# A nanobody against a Neisseriaceae DUF1653 protein

The surface covered by the nanobody consisted mostly of β-strands, with aromatic, aliphatic and small polar side chains, and acidic residues in the adjoining loops. It belonged to a DUF1653 domain-containing protein from Neisseriaceae.

Target sequence: MSSNETSKPTEGFYIEASFDRIIAKEKKDREGNTYKAYYVGVIVRTEEATSLYQLKTKSPELYTKYKSGDPLRVRVMPRAFKDFLYFTIVE

Starting nanobody (VHH, 117 residues): EVQLVESGGGLVQTGGSLRLSCTASGSISSFQVIGWYRQVPGTQYELVAGILNRRTKMYEDSVKGRFTISRDNAKNTLYLQMNSLKPEDTGMYYCAGVKPGSRKLSWGQGTQVTVSS

Co-folded model of the target and the binder:
């Protein structure tokens, strides 16, 4: 096995979901400059609930090939800001 | 609204252990995501250890192998067993969770963990 194989095992947190849509939101940085933040909207169905998540991505172009309902499995990091949970995709 | 109350923090030497508890006033299993958070720079919190969809356990890379999250539904309590503690584990640890269909976290008030060298 070479040293240049993908360095991350399958460990970590993965969301398995149905793709919904790509979402763009305007945000401000620490200096007040406006930028766009991109999210992958997904639907997760379990026996107990159906949940909508927005998964932050720096690379929305990777998801333009998906259609609504397509299965999607992505690694994420859960984070919280101002009492709100969000997930950041780890590409 | 479910209240979360943490306990079990304290002062411990490097290499020591602590067990954090988080007791819910309602059903702990009502949370889609529940776990333990600590603050990172920029007023953000990152998950240290959590349970998603009532089943999937997840851990920050720096604590994997040392910390174990578990849940006792009968006692409405979430646990974090912290072994092999290091000074860099020092911080305020918050129990927090989010219900299905929401992104708004319910937070506990936190419990301090201090690891001395």
């Amino acid at each position: 096995m070479s040293s240049n194989e993908t360095s991350k095992p399958t460990e970590g947190f993965y969301i398995e979901a149905s793709f919904d849509r790509i979402i763009a939101k305007e945000k401000k940085d620490r200096e007040g400059n406006t930028y766009k933040a991109y999210y992958v909207g997904v639907i997760v169905r379990t026996e107990e609930a159906t949940s909508l998540y927005q998964l932050k991505t720096k690379s929305p172009e990777l998801y333009t090939k998906y259609k609504s309902g397509d299965p999607l499995r992505v690694r994420v990091m859960p984070r919280a800001f101002k009492d709100f949970l969000y997930f950041t995709i780890v590409e | 609204e479910v209240q979360l109350v943490e306990s079990g923090g304290g002062l411990v030497q490097t290499g020591g252990s602590l067990r954090l508890s988080c007791t819910a006033s309602g059903s702990i299993s009502s949370f889609q995501v529940i776990g333990w958070y600590r603050q990172v720079p920029g007023t953000q919190y990152e998950l240290v250890a959590g349970i998603l969809n009532r089943r999937t356990k997840m851990y920050e890379d720096s604590v994997k192998g040392r910390f174990t999250i578990s849940r006792d539904n009968a006692k409405n309590t979430l646990y974090l067993q912290m072994n092999s503690l290091k000074p860099e584990d020092t911080g305020m640890y918050y129990c927090a969770g989010v219900k299905p269909g929401s992104r708004k976290l319910s937070w506990g008030q936190g419990t301090q963990v201090t690891v001395s060298s």

All structures and binding changes came from computation rather than measurement. Residues were numbered sequentially along each chain, not by an antibody scheme, and every replacement was in the binder.

Round 1. With Leu52Phe in CDR2 and Leu105Ala in CDR3 installed, the nanobody was predicted to be an inferior binder to the starting design. Neither design could be placed reliably on the target, so no contacts explained the loss.

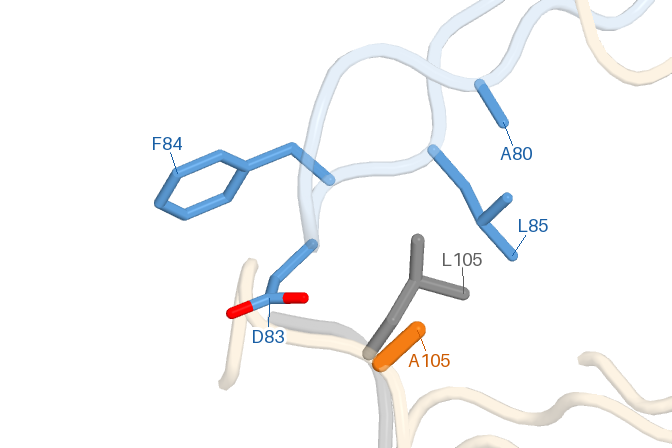
Leu105Ala beside target Ala80, Asp83, Phe84 and Leu85, with the old side chain gray, the new one orange and target residues blue. Here and below, any dashes link polar atoms that lie close in one sampled model; some don't hold up in repeat predictions, and the text doesn't count them.

Round 2. Leu105Gln was expected to come out behind the starting design. The binding mode again remained uncertain, leaving only a hint that this CDR3 position preferred leucine to a polar amide.

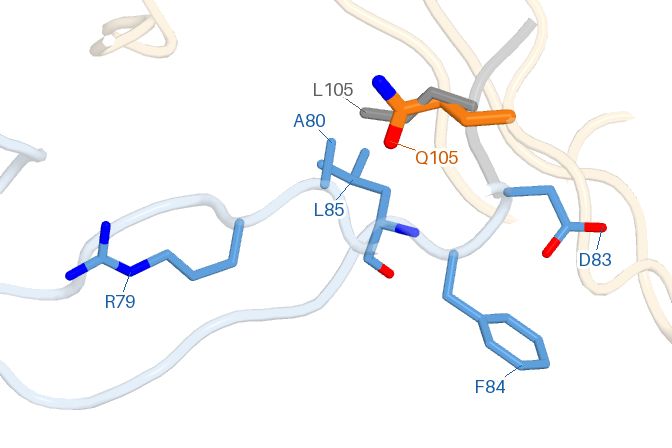
Leu105Gln near target Arg79, Ala80, Asp83, Phe84 and Leu85, with the old binder superimposed on the new pose.

Round 3. Predicted binding after Gln32Asn in CDR1 was better than that of the starting design. A well-defined complex emerged, in which Asn32 hydrogen-bonded to target Ser51 and Tyr53. Asparagine is one methylene shorter than glutamine, which probably set its amide at a suitable distance from these hydroxyl-bearing residues. The replacement was kept.

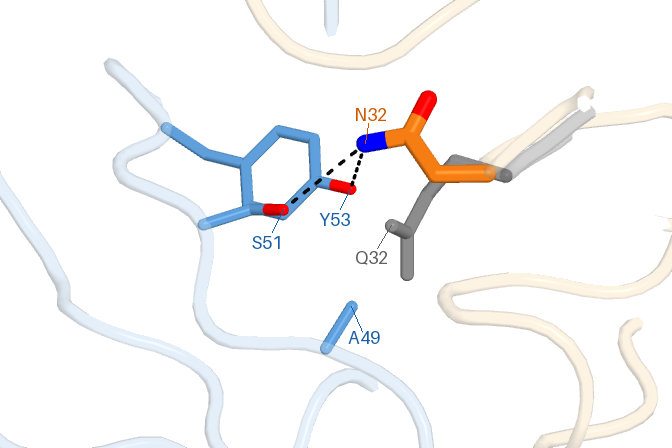
Gln32Asn with target Ala49, Ser51 and Tyr53.

Round 4. With Arg103Gln in CDR3, the modelled binder was inferior to the best design so far. Arg103 had rested against target Phe84 and formed a main-chain hydrogen bond with target Leu85. Glutamine could in principle keep that bond, but the variant's placement was too uncertain to show what had changed.

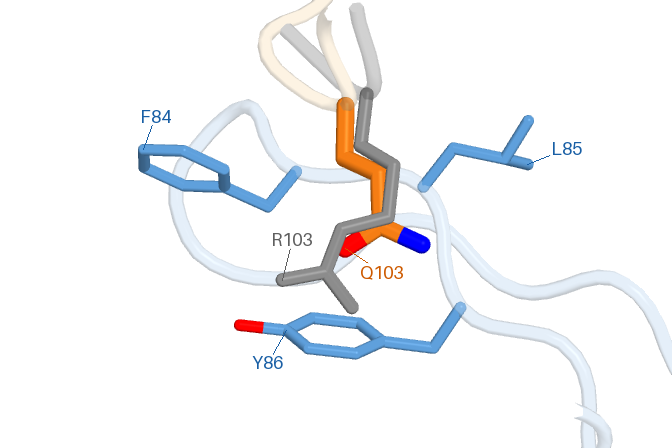
Arg103Gln with target Phe84, Leu85 and Tyr86.

Round 5. Tyr59Phe in CDR2, combined with Leu105Ala, was expected to fall far behind the best design so far. Tyr59 had only grazed target Gly12 and Phe13, whereas Leu105 had nestled among target Ala80, Asp83, Phe84 and Leu85, its backbone bonded to that of Asp83. The variant lacked a dependable pose. Loss of the leucine's packing seemed the likelier cause, although the replacements were not separated.

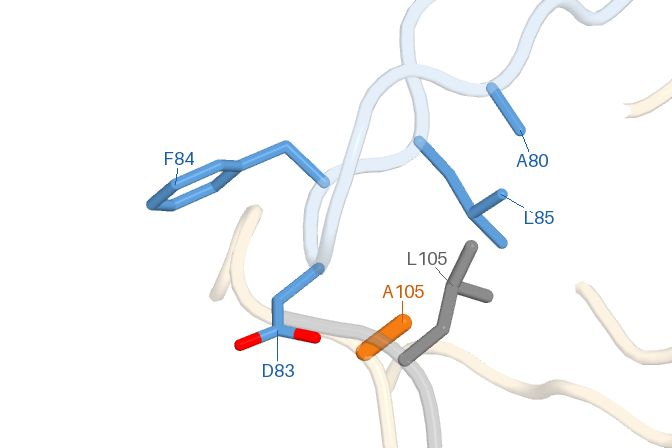
Leu105Ala with target Ala80, Asp83, Phe84 and Leu85.

Round 6. Computed binding after Asn53Arg in CDR2 was worse than that of the best design so far. Asn53 had lain against target Val44 and Thr46 and hydrogen-bonded to target Ser51, Tyr53 and the Val44 backbone, while its own backbone bonded to Thr46. A long, charged arginine probably could not fit this compact polar network, and no clear pose remained.

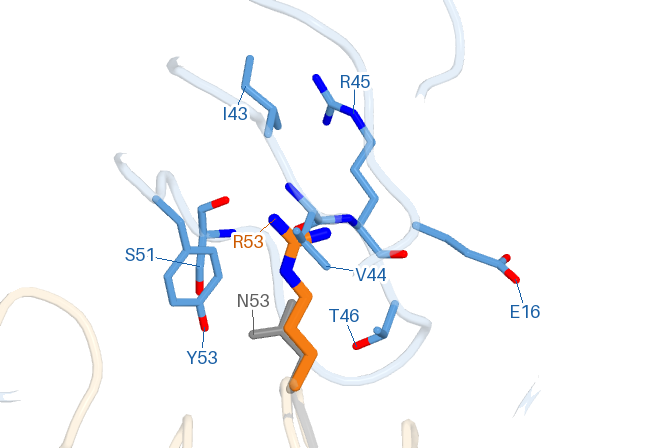
Asn53Arg, superimposed on the earlier pose, near target Val44, Thr46, Ser51 and Tyr53.

Round 7. With Arg54His and Met58Tyr in CDR2 and Gly101Arg in CDR3, the nanobody was predicted to be a superior binder, and all three were carried forward. His54 retained arginine's contact with target Glu48. Tyr58 covered target Gly12 as well as Phe13, which methionine had already touched. Arg101 reached target Leu52, where glycine had made no lasting contact.

Elsewhere, binder Leu52 and Thr56 met target Phe13, and binder Pro100 met target Ala49. Framework Glu46 lost its contacts with target Met77 and Arg79, and framework Leu47 its backbone bond to target Pro78. Broader loop packing may have outweighed those losses, but no single replacement could be credited.

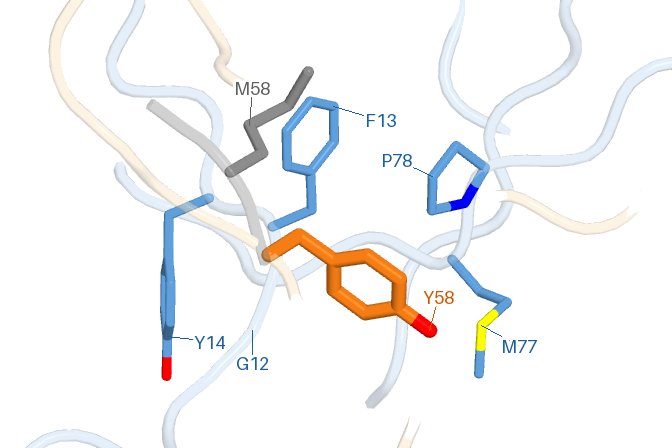
Met58Tyr with target Gly12, Phe13, Tyr14, Met77 and Pro78.

Round 8. Arg103Gln, tried again, was expected to come out ahead of the best design so far and was kept. Gln103 preserved the backbone bond to target Leu85 but gave up arginine's packing against target Phe84. Binder Asn32 settled against target Ser51, while binder Leu105 and Trp107 left target Ala80. These shifts did not clearly explain the gain, though the contrast with round 4 suggested a dependence on the intervening replacements.

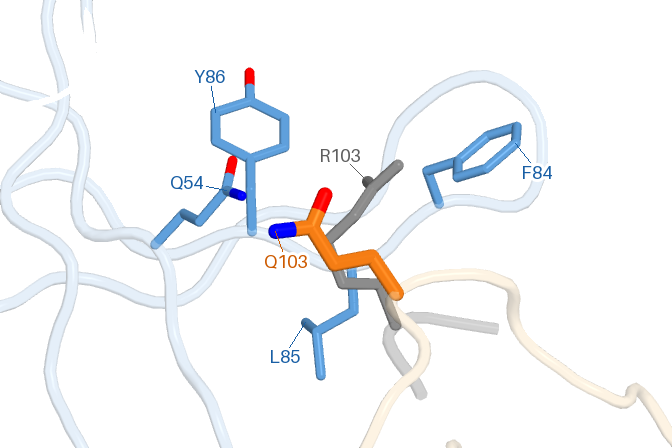
Arg103Gln with target Gln54, Phe84, Leu85 and Tyr86.

Round 9. Predicted binding after Leu52Phe alone was about on par with that of the best design so far, so leucine stayed. The ring kept leucine's contacts with target Phe13 and Phe87 and added Pro78. In a possible trade-off, framework Gln44 lost contact with target Phe81, and framework Tyr45 lost its backbone bond to target Ala80.

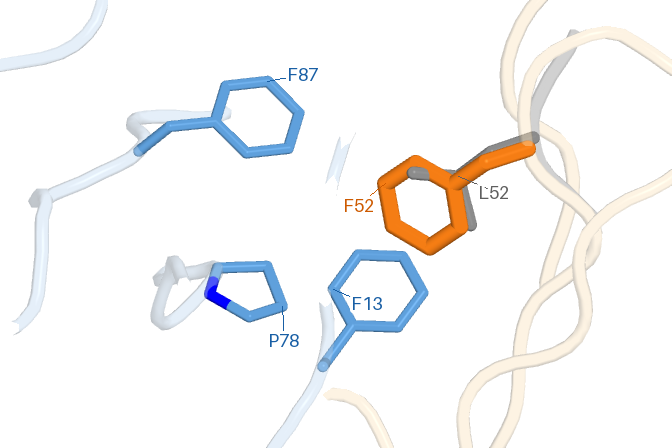
Leu52Phe with target Phe13, Pro78 and Phe87.

Round 10. With Val98Ile in CDR3, the modelled binder was roughly equivalent to the best design so far and was not adopted. Both side chains touched target Leu85, and the extra carbon found no new partner.

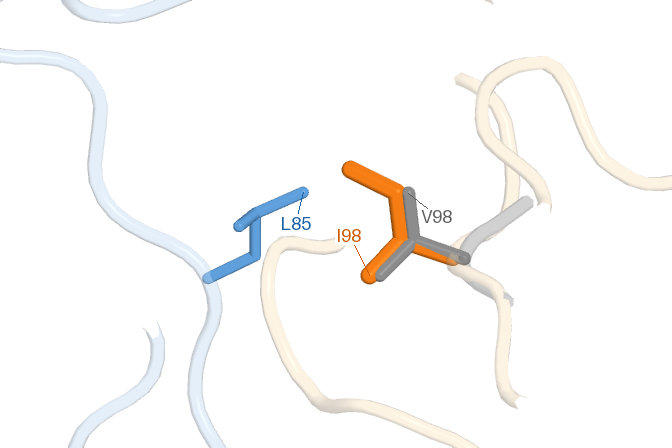
Val98Ile with target Leu85.

Round 11. Leu52Tyr was expected to land far behind the best design so far. Leucine had packed against target Phe13 and Phe87, but the tyrosine variant could not be positioned with confidence. Since phenylalanine had been tolerated, the likely problem was the added hydroxyl, crowded or left without a partner in a hydrophobic patch.

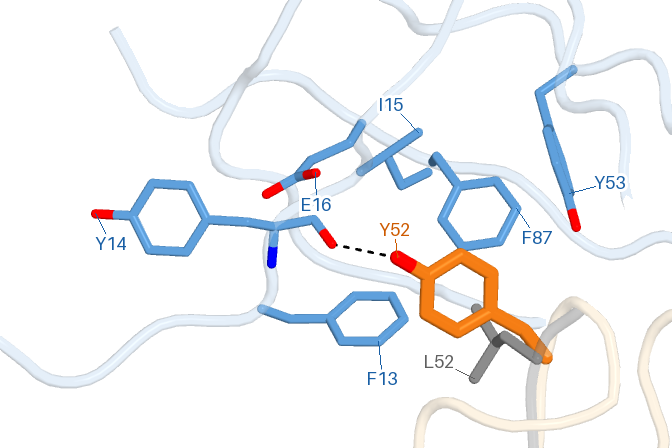
Leu52Tyr with target Phe13, Tyr14, Ile15, Glu16, Tyr53 and Phe87.

Round 12. Computed binding after Val98Thr was better than that of the best design so far, and threonine was retained. Like valine and isoleucine, it touched target Leu85, but binder Gln103 now made additional hydrogen bonds to the backbone of target Gln54 and Leu85. A polar residue of valine's shape may have helped indirectly by adjusting CDR3.

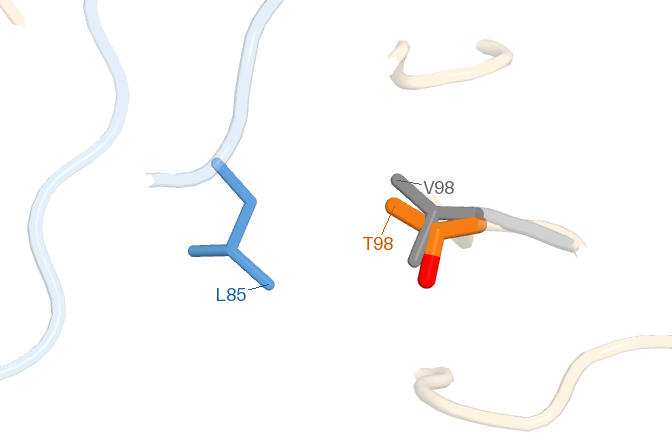
Val98Thr with target Leu85.

Round 13. With Leu52Phe and the CDR3 replacement Lys99Phe installed, the nanobody was predicted to be a superior binder, and both were kept. Phe52 again added target Pro78 to its contacts with Phe13 and Phe87, and binder Gln103 gained packing against target Phe87. Neither lysine nor phenylalanine at position 99 touched the target consistently. Because Leu52Phe alone had been neutral, an indirect effect of Phe99, or an interplay with Thr98, seemed plausible.

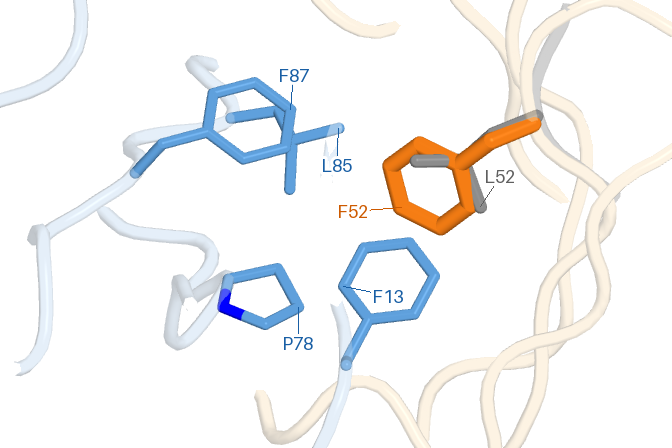
Leu52Phe with target Phe13, Pro78, Leu85 and Phe87.

Round 14. Asn32Leu in CDR1 with Pro100Ala in CDR3 was expected to trail far behind the best design so far. Leucine could not reproduce asparagine's hydrogen bonds to target Ser51 and Tyr53. Pro100 had leaned on target Ala49 and Ser51, its ring perhaps steadying its backbone bond to target Leu52. Either change could have explained why the pose became uncertain.

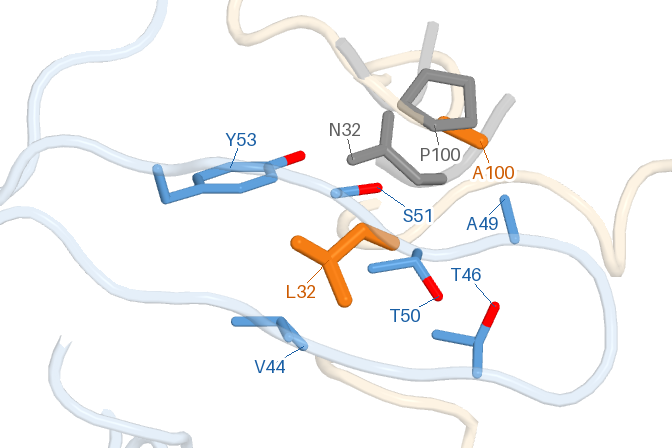
Asn32Leu and Pro100Ala with target Val44, Thr46, Ala49, Thr50, Ser51 and Tyr53.

Round 15. Predicted binding after Tyr58Arg was far worse than that of the best design so far. Tyrosine had lain against target Phe13 and Pro78, and with arginine no reliable pose was found. This nonpolar patch had also accommodated methionine, which pointed to the charge as a likely liability.

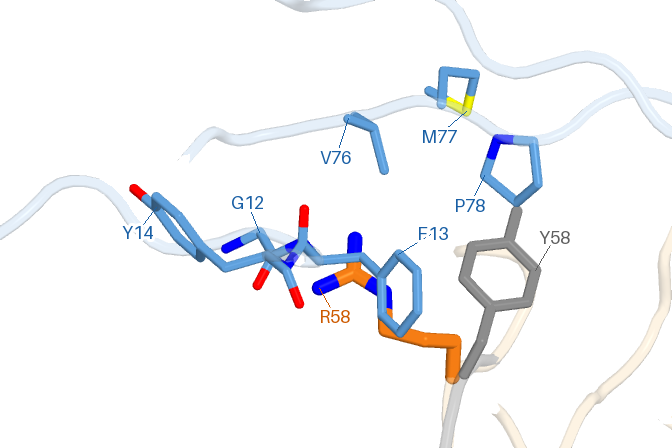
Tyr58Arg, superimposed on the earlier pose, near target Gly12, Phe13, Met77 and Pro78.

Round 16. With Arg55Leu in CDR2 and Pro100Thr, the modelled binder was far inferior to the best design so far. Arg55's salt bridge to target Glu48 disappeared, and leucine found no stable contact. Thr100 kept the backbone bond to target Leu52 but lost proline's packing against target Ala49 and Ser51. Either loss, or both, could have been responsible.

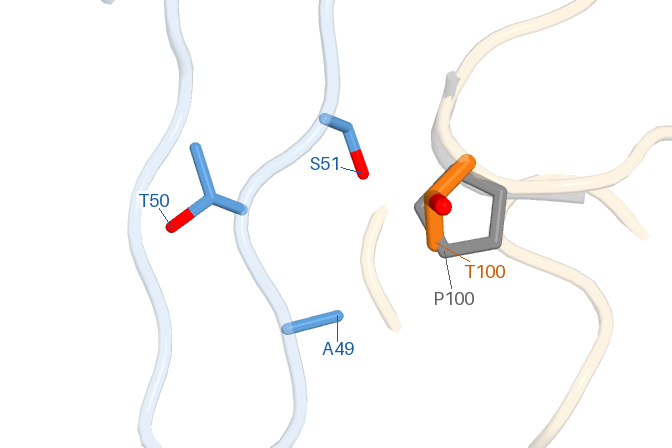
Pro100Thr with target Ala49, Thr50 and Ser51.

The best design overall came from round 13 and carried Gln32Asn, Leu52Phe, Arg54His, Met58Tyr, Val98Thr, Lys99Phe, Gly101Arg and Arg103Gln. It had a confidently modelled interface and was predicted to bind far better than the start.

Final sequence: EVQLVESGGGLVQTGGSLRLSCTASGSISSFNVIGWYRQVPGTQYELVAGIFNHRTKYYEDSVKGRFTISRDNAKNTLYLQMNSLKPEDTGMYYCAGTFPRSQKLSWGQGTQVTVSS

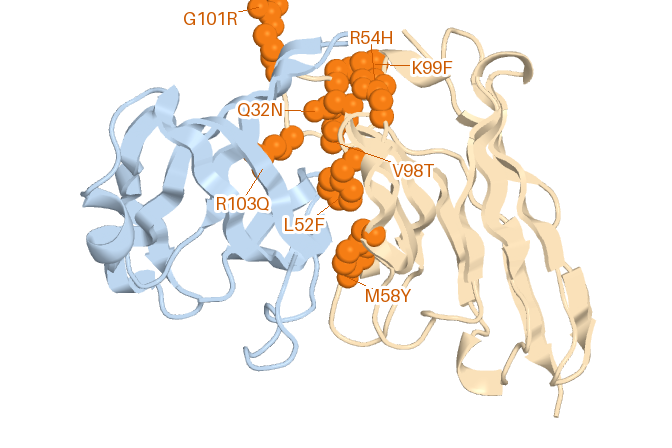
The final complex, with the target pale blue, the binder pale orange and side chains that differ from the start as orange spheres.

For this target, the predictions favored short amides at binder positions 32 and 53, facing target Ser51 and Tyr53, and a positive Arg55 opposite target Glu48. The hydrophobic patch of target Phe13, Pro78 and Phe87 suited phenylalanine or leucine at binder position 52 and tyrosine at 58. In CDR3, they favored Pro100, Gln103 and Leu105, which combined packing with backbone bonds to target Leu52, Leu85 and Asp83 respectively, supported by a small polar Thr98. Framework Tyr37, Gln44, Leu47 and Trp107 completed the interface along target Pro78 to Asp83.

The predictions disfavored arginine at binder positions 53 and 58, tyrosine at 52 and glutamine at 105. They also argued against giving up Asn32, Arg55 or Pro100, or trimming Leu105 to alanine, although the large losses there all came from paired replacements.